Mutating a minibinder against DNA-deoxyinosine glycosylase

The target, from a Burkholderiales DNA-deoxyinosine glycosylase: MDRRIETLILGSFPGQASLNAAQYYAHKHNQFWRLMSAVLDCDLAALPYRARLGALLAHRIGLWDIIAHCERNGSLDSAIRNARHNDFALLKRRAPPLNKVCFNGKTAARCAPQFAGQGYAILLLPSSSPAFTVPFETKLASWRRIVAD

The starting minibinder, 94 residues long: SELKELIEKAKKLRKKKGVEADVFDAGEGYLALYVESKSAIIGLFISKDVSLLLEVVEELAKASPEEFDKAMEEAAKKFKKAGVNVAENFNAND

The two are predicted to dock like this:
Amino acid sequence: MDRRIETLILGSFPGQASLNAAQYYAHKHNQFWRLMSAVLDCDLAALPYRARLGALLAHRIGLWDIIAHCERNGSLDSAIRNARHNDFALLKRRAPPLNKVCFNGKTAARCAPQFAGQGYAILLLPSSSPAFTVPFETKLASWRRIVAD
Amino acid sequence: SELKELIEKAKKLRKKKGVEADVFDAGEGYLALYVESKSAIIGLFISKDVSLLLEVVEELAKASPEEFDKAMEEAAKKFKKAGVNVAENFNAND
């Protein structure tokens, strides 16, 4: 996690394709990169994966995978319920200017109460998954708030 | 129990309004009610008091489909006035 991050986007890996590729939101039908391209006015999908992460970082945006966190702390439900105080101390040490946390989808939103209790600004996002069939422009209206005050 | 009633009313809300509605344990004695409307308006109502969450579900159940998003915004305003936590993706603070 980069020390310059001011905004963190949390989500779960959307399936086996992302796990196999070891990349966030790797499934070709997941709208994450298309949504972020519109939000940042930058064609992220035209970039190699590492360059996409660099473009997010240029806007002080980091990604955190809730599933990878749960694997360190046991089951997903156990990790959500037992988010420990020392996890937030580590987060504040690794990303001191972090002040806003965005939650991509319902599963990630289950962690929002713990982050709100630590004083972070919270933004809930409609899922980037294609299984959430709300029109793209409707999702984008909410996603634009990632970079809004 | 009030918790069973809350869960049942959330299920009815999903069926009748075609929305996402879920109740979950938020830790430390808190419950959370997640609601996502058809227009992707999201509210997360967090309380130790189940009756406050029941009030939210009941108010949302009364709303017509055209007024559902406004009802969510009003419920979030009521929660914030009561000093109870709400996370959302709309401007309930206005």
């Amino acid at each position: 996690m980069d020390r310059r991050i001011e905004t963190l986007i949390l989500g779960s890996f959307p399936g086996q394709a992302s796990l196999n590729a070891a990349q966030y939101y790797a499934h070709k039908h997941n709208q994450f990169w298309r949504l972020m391209s519109a939000v940042l006015d930058c064609d992220l999908a035209a970039l190699p994966y590492r360059a996409r992460l660099g473009a997010l970082l240029a806007h002080r945006i980091g990604l955190w995978d809730i599933i990878a966190h749960c694997e360190r702390n046991g089951s997903l439900d156990s990790a959500i319920r037992n988010a420990r105080h020392n996890d937030f101390a580590l987060l504040k040490r690794r990303a001191p200017p972090l002040n806003k946390v965005c939650f991509n989808g319902k599963t990630a939103a289950r962690c929002a109460p713990q982050f709100a209790g630590q004083g972070y600004a919270i933004l809930l996002l409609p899922s980037s998954s294609p299984a959430f069939t709300v029109p793209f422009e409707t999702k984008l209206a909410s996603w634009r708030r990632i970079v809004a005050d | 129990s009030e918790l069973k009633e809350l869960i049942e009313k959330a299920k009815k809300l999903r069926k009748k309004k075609g929305v996402e509605a879920d109740v979950f344990d938020a830790g430390e004695g808190y419950l959370a009610l997640y609601v996502e409307s058809k227009s992707a308006i999201i509210g997360l109502f967090i309380s130790k008091d189940v009756s406050l969450l029941l009030e939210v579900v009941e108010e949302l159940a009364k709303a017509s489909p055209e007024e559902f998003d406004k009802a969510m915004e009003e419920a979030a305003k009521k929660f914030k006035k009561a000093g109870v936590n709400v996370a959302e993706n709309f401007n309930a603070n206005d």

The target site has a nonpolar stretch, including P113, I122, L124, P126 and F132, along with positively charged K106, R110 and R145. The binder meets it with strands and loops. Below, residues numbered above 100 are the target's, and the rest are the binder's unless marked otherwise. All structures and changes in binding come from computation, not experiment.

1. Problem: What does E88V, in strand 4, do to the starting design? Solution: Predicted affinity decreases sharply. E88 forms a salt bridge with R145, which uncharged valine cannot do, and the variant has no reliable pose. The starting design seems to depend on that charge pair.

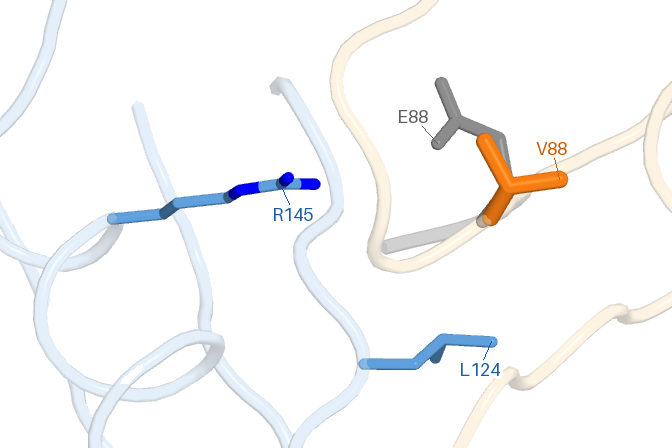
E88V near target L124 and R145, with the old side chain gray, the new one orange and target residues blue. In every panel, a dashed line is a polar contact in that particular model; the text counts only contacts that most of the models share.

2. Problem: How does D22Q/A40Y fare? Solution: There is a large decrease in predicted affinity. D22 in strand 1 pairs with K106, and loop residue A40 rests against P126. The variant cannot be placed with confidence, perhaps because glutamine lacks the charge or tyrosine crowds the loop.

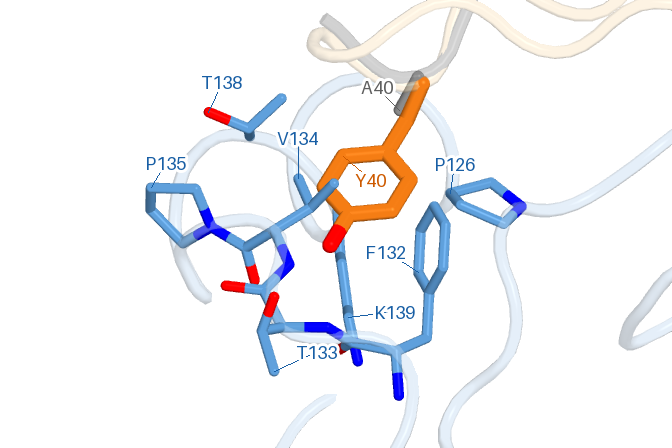
A40Y laid onto the earlier pose, near target P126, F132 and V134.

3. Problem: What about F24Y/Y34K/E36K/N89D? Solution: Predicted affinity falls steeply. Originally F24 lies against R110, Y34 against K106 and A109, and E36 against F132, while N89 hydrogen-bonds to S142 and R145. No clear binding mode remains. A lysine facing K106 could be repelled, but no single mutation can be blamed.

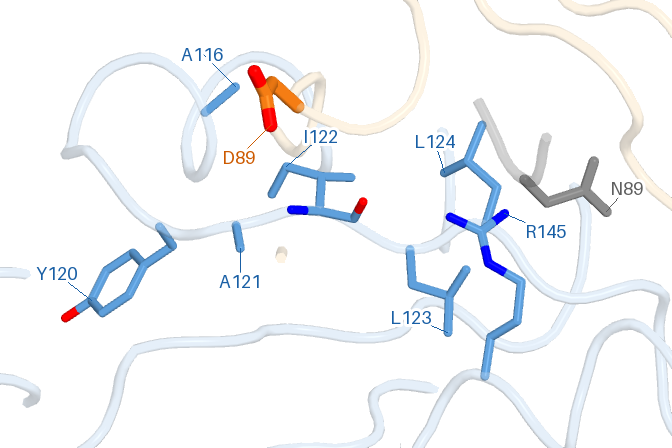
N89D laid onto the earlier pose, near target I122, L124 and R145.

4. Problem: What follows from E20V/A26S/K38R/N91D? Solution: Predicted affinity decreases. In strand 1, E20 pairs with K106 and A26 touches P113; in the loops, K38 grazes V134 and N91 grazes R145. The new pose is uncertain, and losing the charge at position 20 is one possible cause.

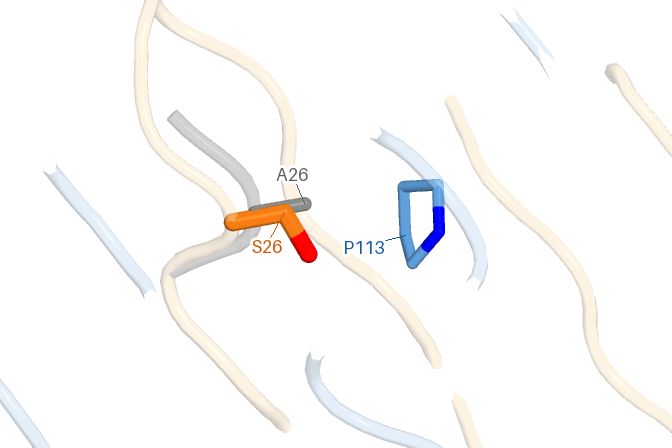
A26S laid onto the earlier pose, beside target P113.

5. Problem: What does N91D do alone? Solution: It lowers predicted affinity. N91 only brushes R145, and although aspartate might seem a natural partner for arginine, the variant has no dependable pose. So faint a contact does not explain the loss.

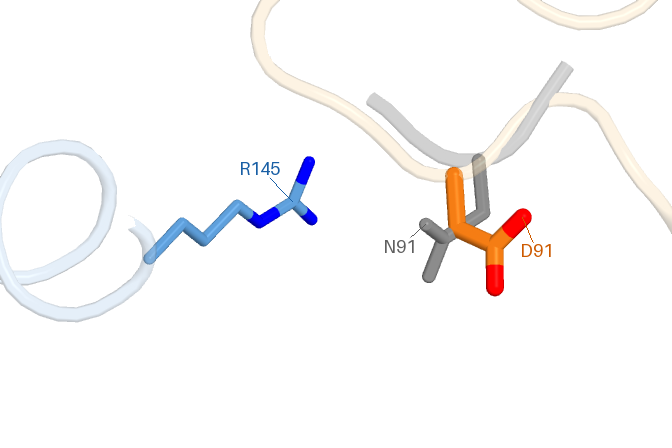
N91D beside target R145.

6. Problem: What happens with D22E? Solution: Predicted affinity is about unchanged, so the start remains the running best. The longer glutamate keeps the salt bridge to K106 and also reaches R110. An extra charge pair may gain little when both partners must give up water to form it.

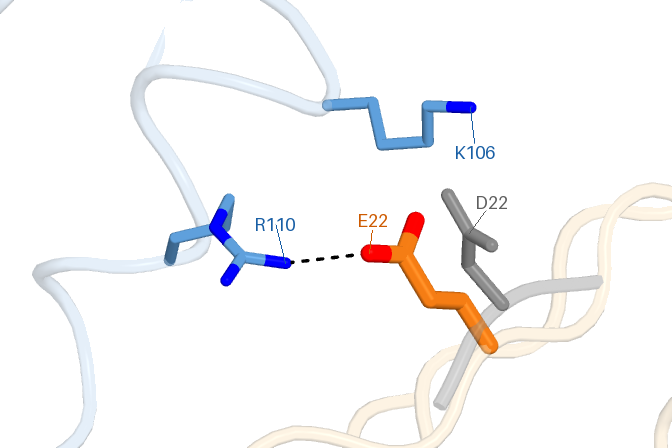
D22E with target K106 and R110.

7. Problem: How does F24I/D25N/K38E/N89R compare? Solution: Predicted affinity drops heavily. The mutations remove the ring lying on R110 and the amide bonded to S142, whereas D25 and K38 have little or no target contact to lose. No trustworthy pose emerges; an arginine near R145 may add repulsion.

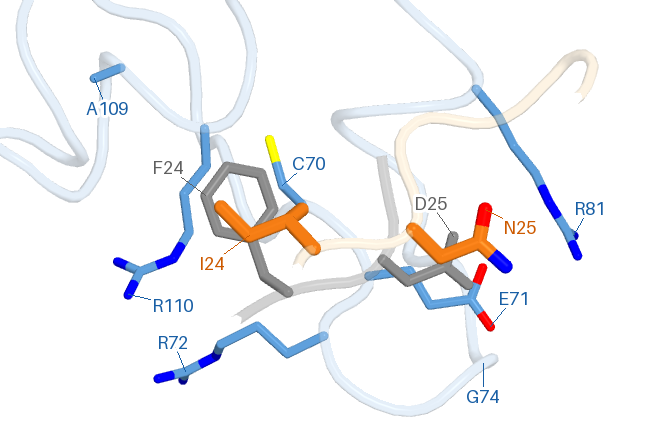
F24I/D25N with target residues including R81, A109 and R110.

8. Problem: What does the loop mutation E28N do? Solution: Predicted affinity increases greatly, and this variant becomes the running best. A negative charge gives way to a shorter, neutral side chain, but neither residue touches the target steadily, so the contacts leave the gain unexplained.

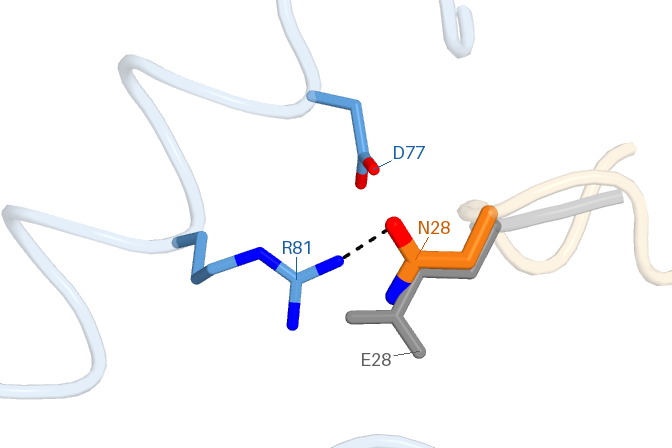
E28N with target D77 and R81.

9. Problem: With E28N in place, what comes of D22M/E36K? Solution: A large decrease in predicted affinity follows. D22 lies against K106 and pairs with its charge, while E36 in strand 2 rests on F132. The variant lacks a convincing pose, plausibly because replacing both acids suits a positively charged site poorly.

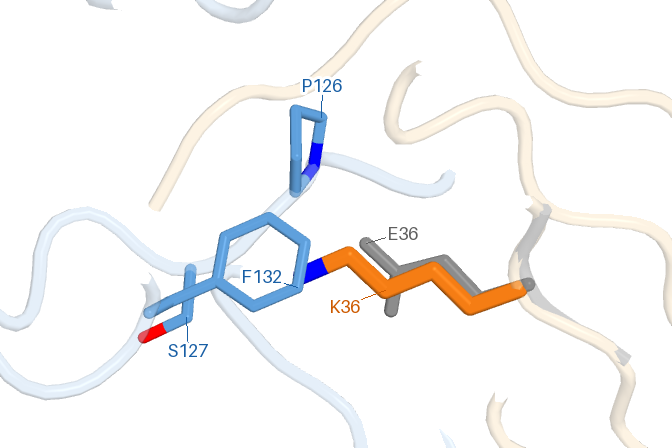
E36K laid onto the earlier pose, near target P126, S127 and F132.

10. Problem: What is the effect of I42W/F90Y? Solution: Predicted affinity decreases sharply. I42 in strand 3 nestles against L124, L125 and P126, while loop residue F90 skims R145. The new arrangement is unresolved, and tryptophan may simply be too large for the space isoleucine fills.

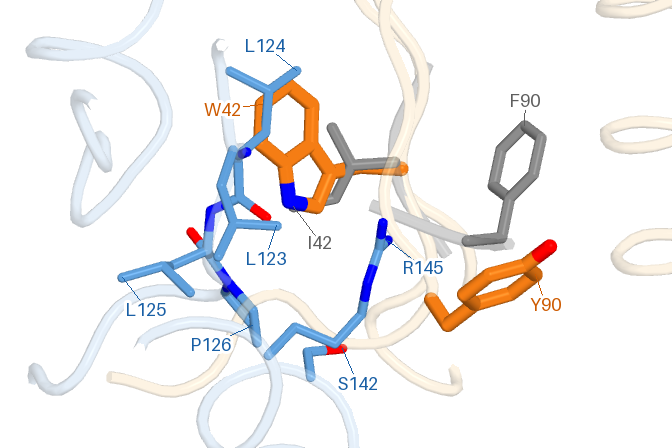
I42W/F90Y laid onto the earlier pose, near target L124, L125, P126 and R145.

11. Problem: And D22S/N28L/L44N/F90W? Solution: Predicted affinity is far lower, with no reliable pose. Serine cannot keep the salt bridge to K106, and polar asparagine replaces the strand 3 leucine covering P113. Either could matter, as could replacing N28 or F90, despite their scant target contact.

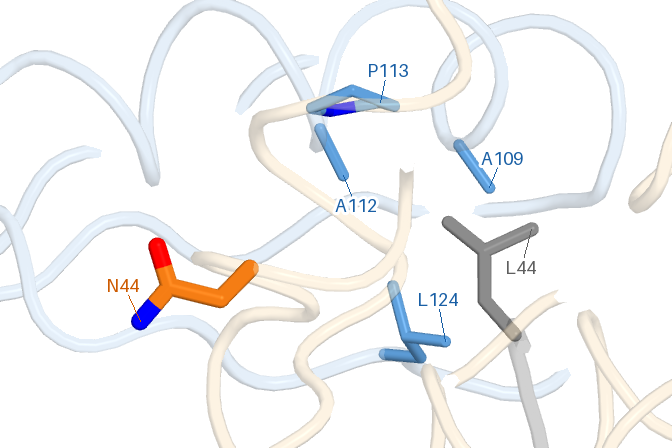
L44N laid onto the earlier pose, near target A109, A112, P113 and L124.

12. Problem: What does K15E/F24W do? Solution: Predicted affinity increases, giving a new running best. Where F24 contacts R110, the broader W24 also covers K106 and A109, and N89 now settles against S142. The larger ring is a plausible cause, although K15E in helix 1, without steady target contact, could help through overall charge.

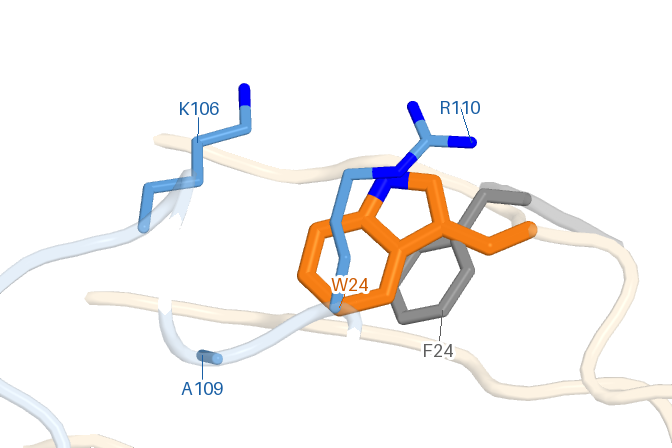
F24W with target K106, A109 and R110.

13. Problem: How does Y34W/E36S/E59A/E88F fare? Solution: Predicted affinity decreases. W34 keeps tyrosine's contacts and position 59 stays off the interface, but the short S36 loses F132. F88 gives up both the R145 salt bridge and a backbone hydrogen bond that E88 now makes with L124. The E20–K106 bridge and N89's packing against S142 also go, so the cost may be shared.

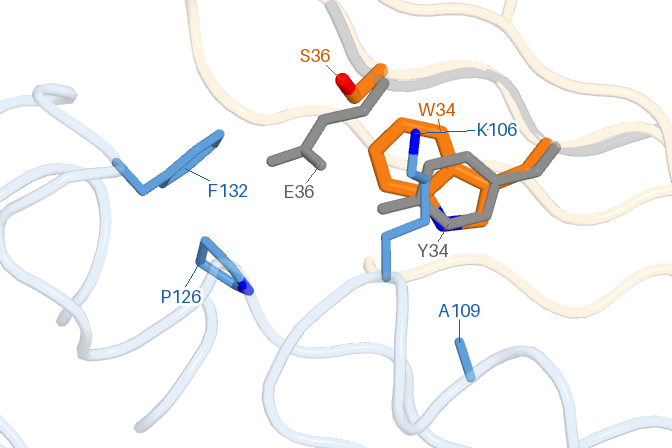
Y34W/E36S with target K106, A109, P126 and F132.

14. Problem: What about A40P/G43A/E88V/N91D? Solution: Predicted affinity rises, and all four mutations join the running best. P40 keeps alanine's contacts with P126, F132 and V134, while positions 43 and 91 still only graze L124 and R145, respectively. V88 loses the salt bridge but retains the backbone bond to L124. N89 gains packing against L124 and a backbone hydrogen bond to S142, though some packing around K106 and A109 disappears. E88V and N91D each lower predicted affinity in the starting design, so context appears to matter: perhaps proline and alanine stiffen the binder enough to compensate.

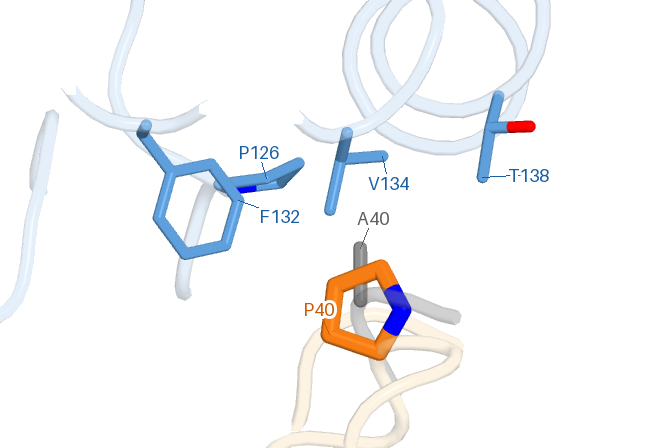
A40P with target P126, F132, V134 and T138.

15. Problem: What does F90Y do alone? Solution: Predicted affinity holds about level, and the mutation is not kept. With the added hydroxyl, the faint R145 contact fades. Elsewhere W24 gains contact with K106 and A109, and D25 pairs with target R81, without net benefit.

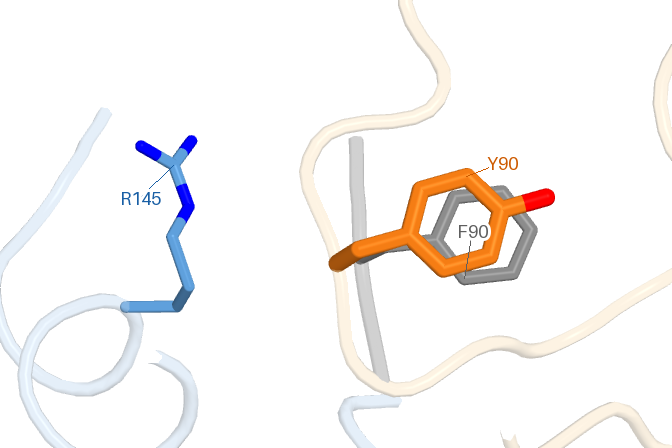
F90Y with target R145.

16. Problem: What happens with A43E, in strand 3? Solution: Predicted affinity decreases greatly. Alanine lightly touches L124, whereas glutamate finds no steady partner. A87 loses L124 and N89 loses its backbone bond to S142, despite added packing around K106. A larger, charged residue probably disturbs the fit beside this leucine.

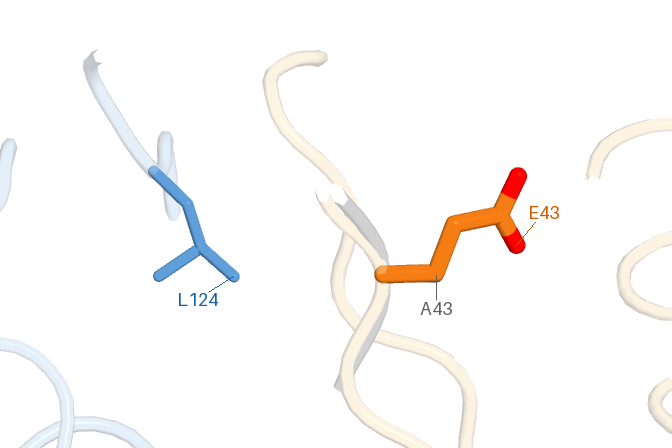
A43E beside target L124.

The best design overall is variant 14, which carries K15E/F24W/E28N/A40P/G43A/E88V/N91D. Its interface is modelled with confidence, and its predicted affinity is far above that of the start.

Its sequence: SELKELIEKAKKLREKKGVEADVWDAGNGYLALYVESKSPIIALFISKDVSLLLEVVEELAKASPEEFDKAMEEAAKKFKKAGVNVAVNFDAND

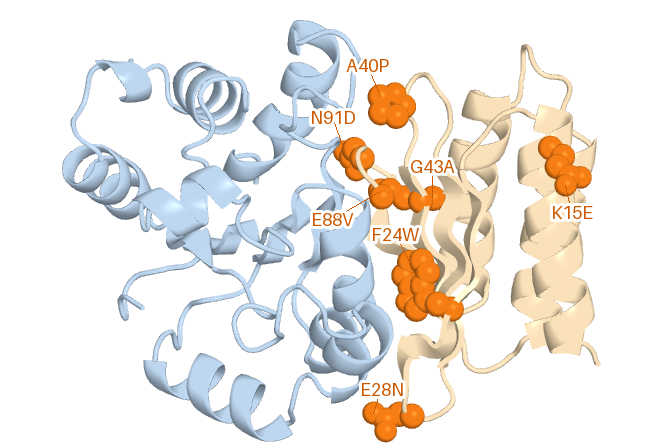
The final complex, with the target pale blue, the binder pale orange and side chains that differ from the start as orange spheres.

What does this target want from a binder? The predictions favor acids at positions 20 and 22 facing K106, with either aspartate or glutamate at 22, and aromatic rings nearby: W24 on R110 and Y34 on K106. They favor small or medium nonpolar side chains over the nonpolar stretch, with A26, L44 and I46 on P113, I42 and A87 on L124, and P40 on P126, F132 and V134. E36 lends its long side chain to F132, position 88 bonds to L124 through the backbone, and N89 hydrogen-bonds to S142. Away from direct contact, asparagine is strongly preferred to glutamate at 28.

The clearest thing to avoid is glutamate at 43. Variants that remove the acids facing K106, put lysine at 36, enlarge I42, make L44 polar or charge N89 also lose predicted affinity, though each of those mutations comes with others, so the warnings are tentative.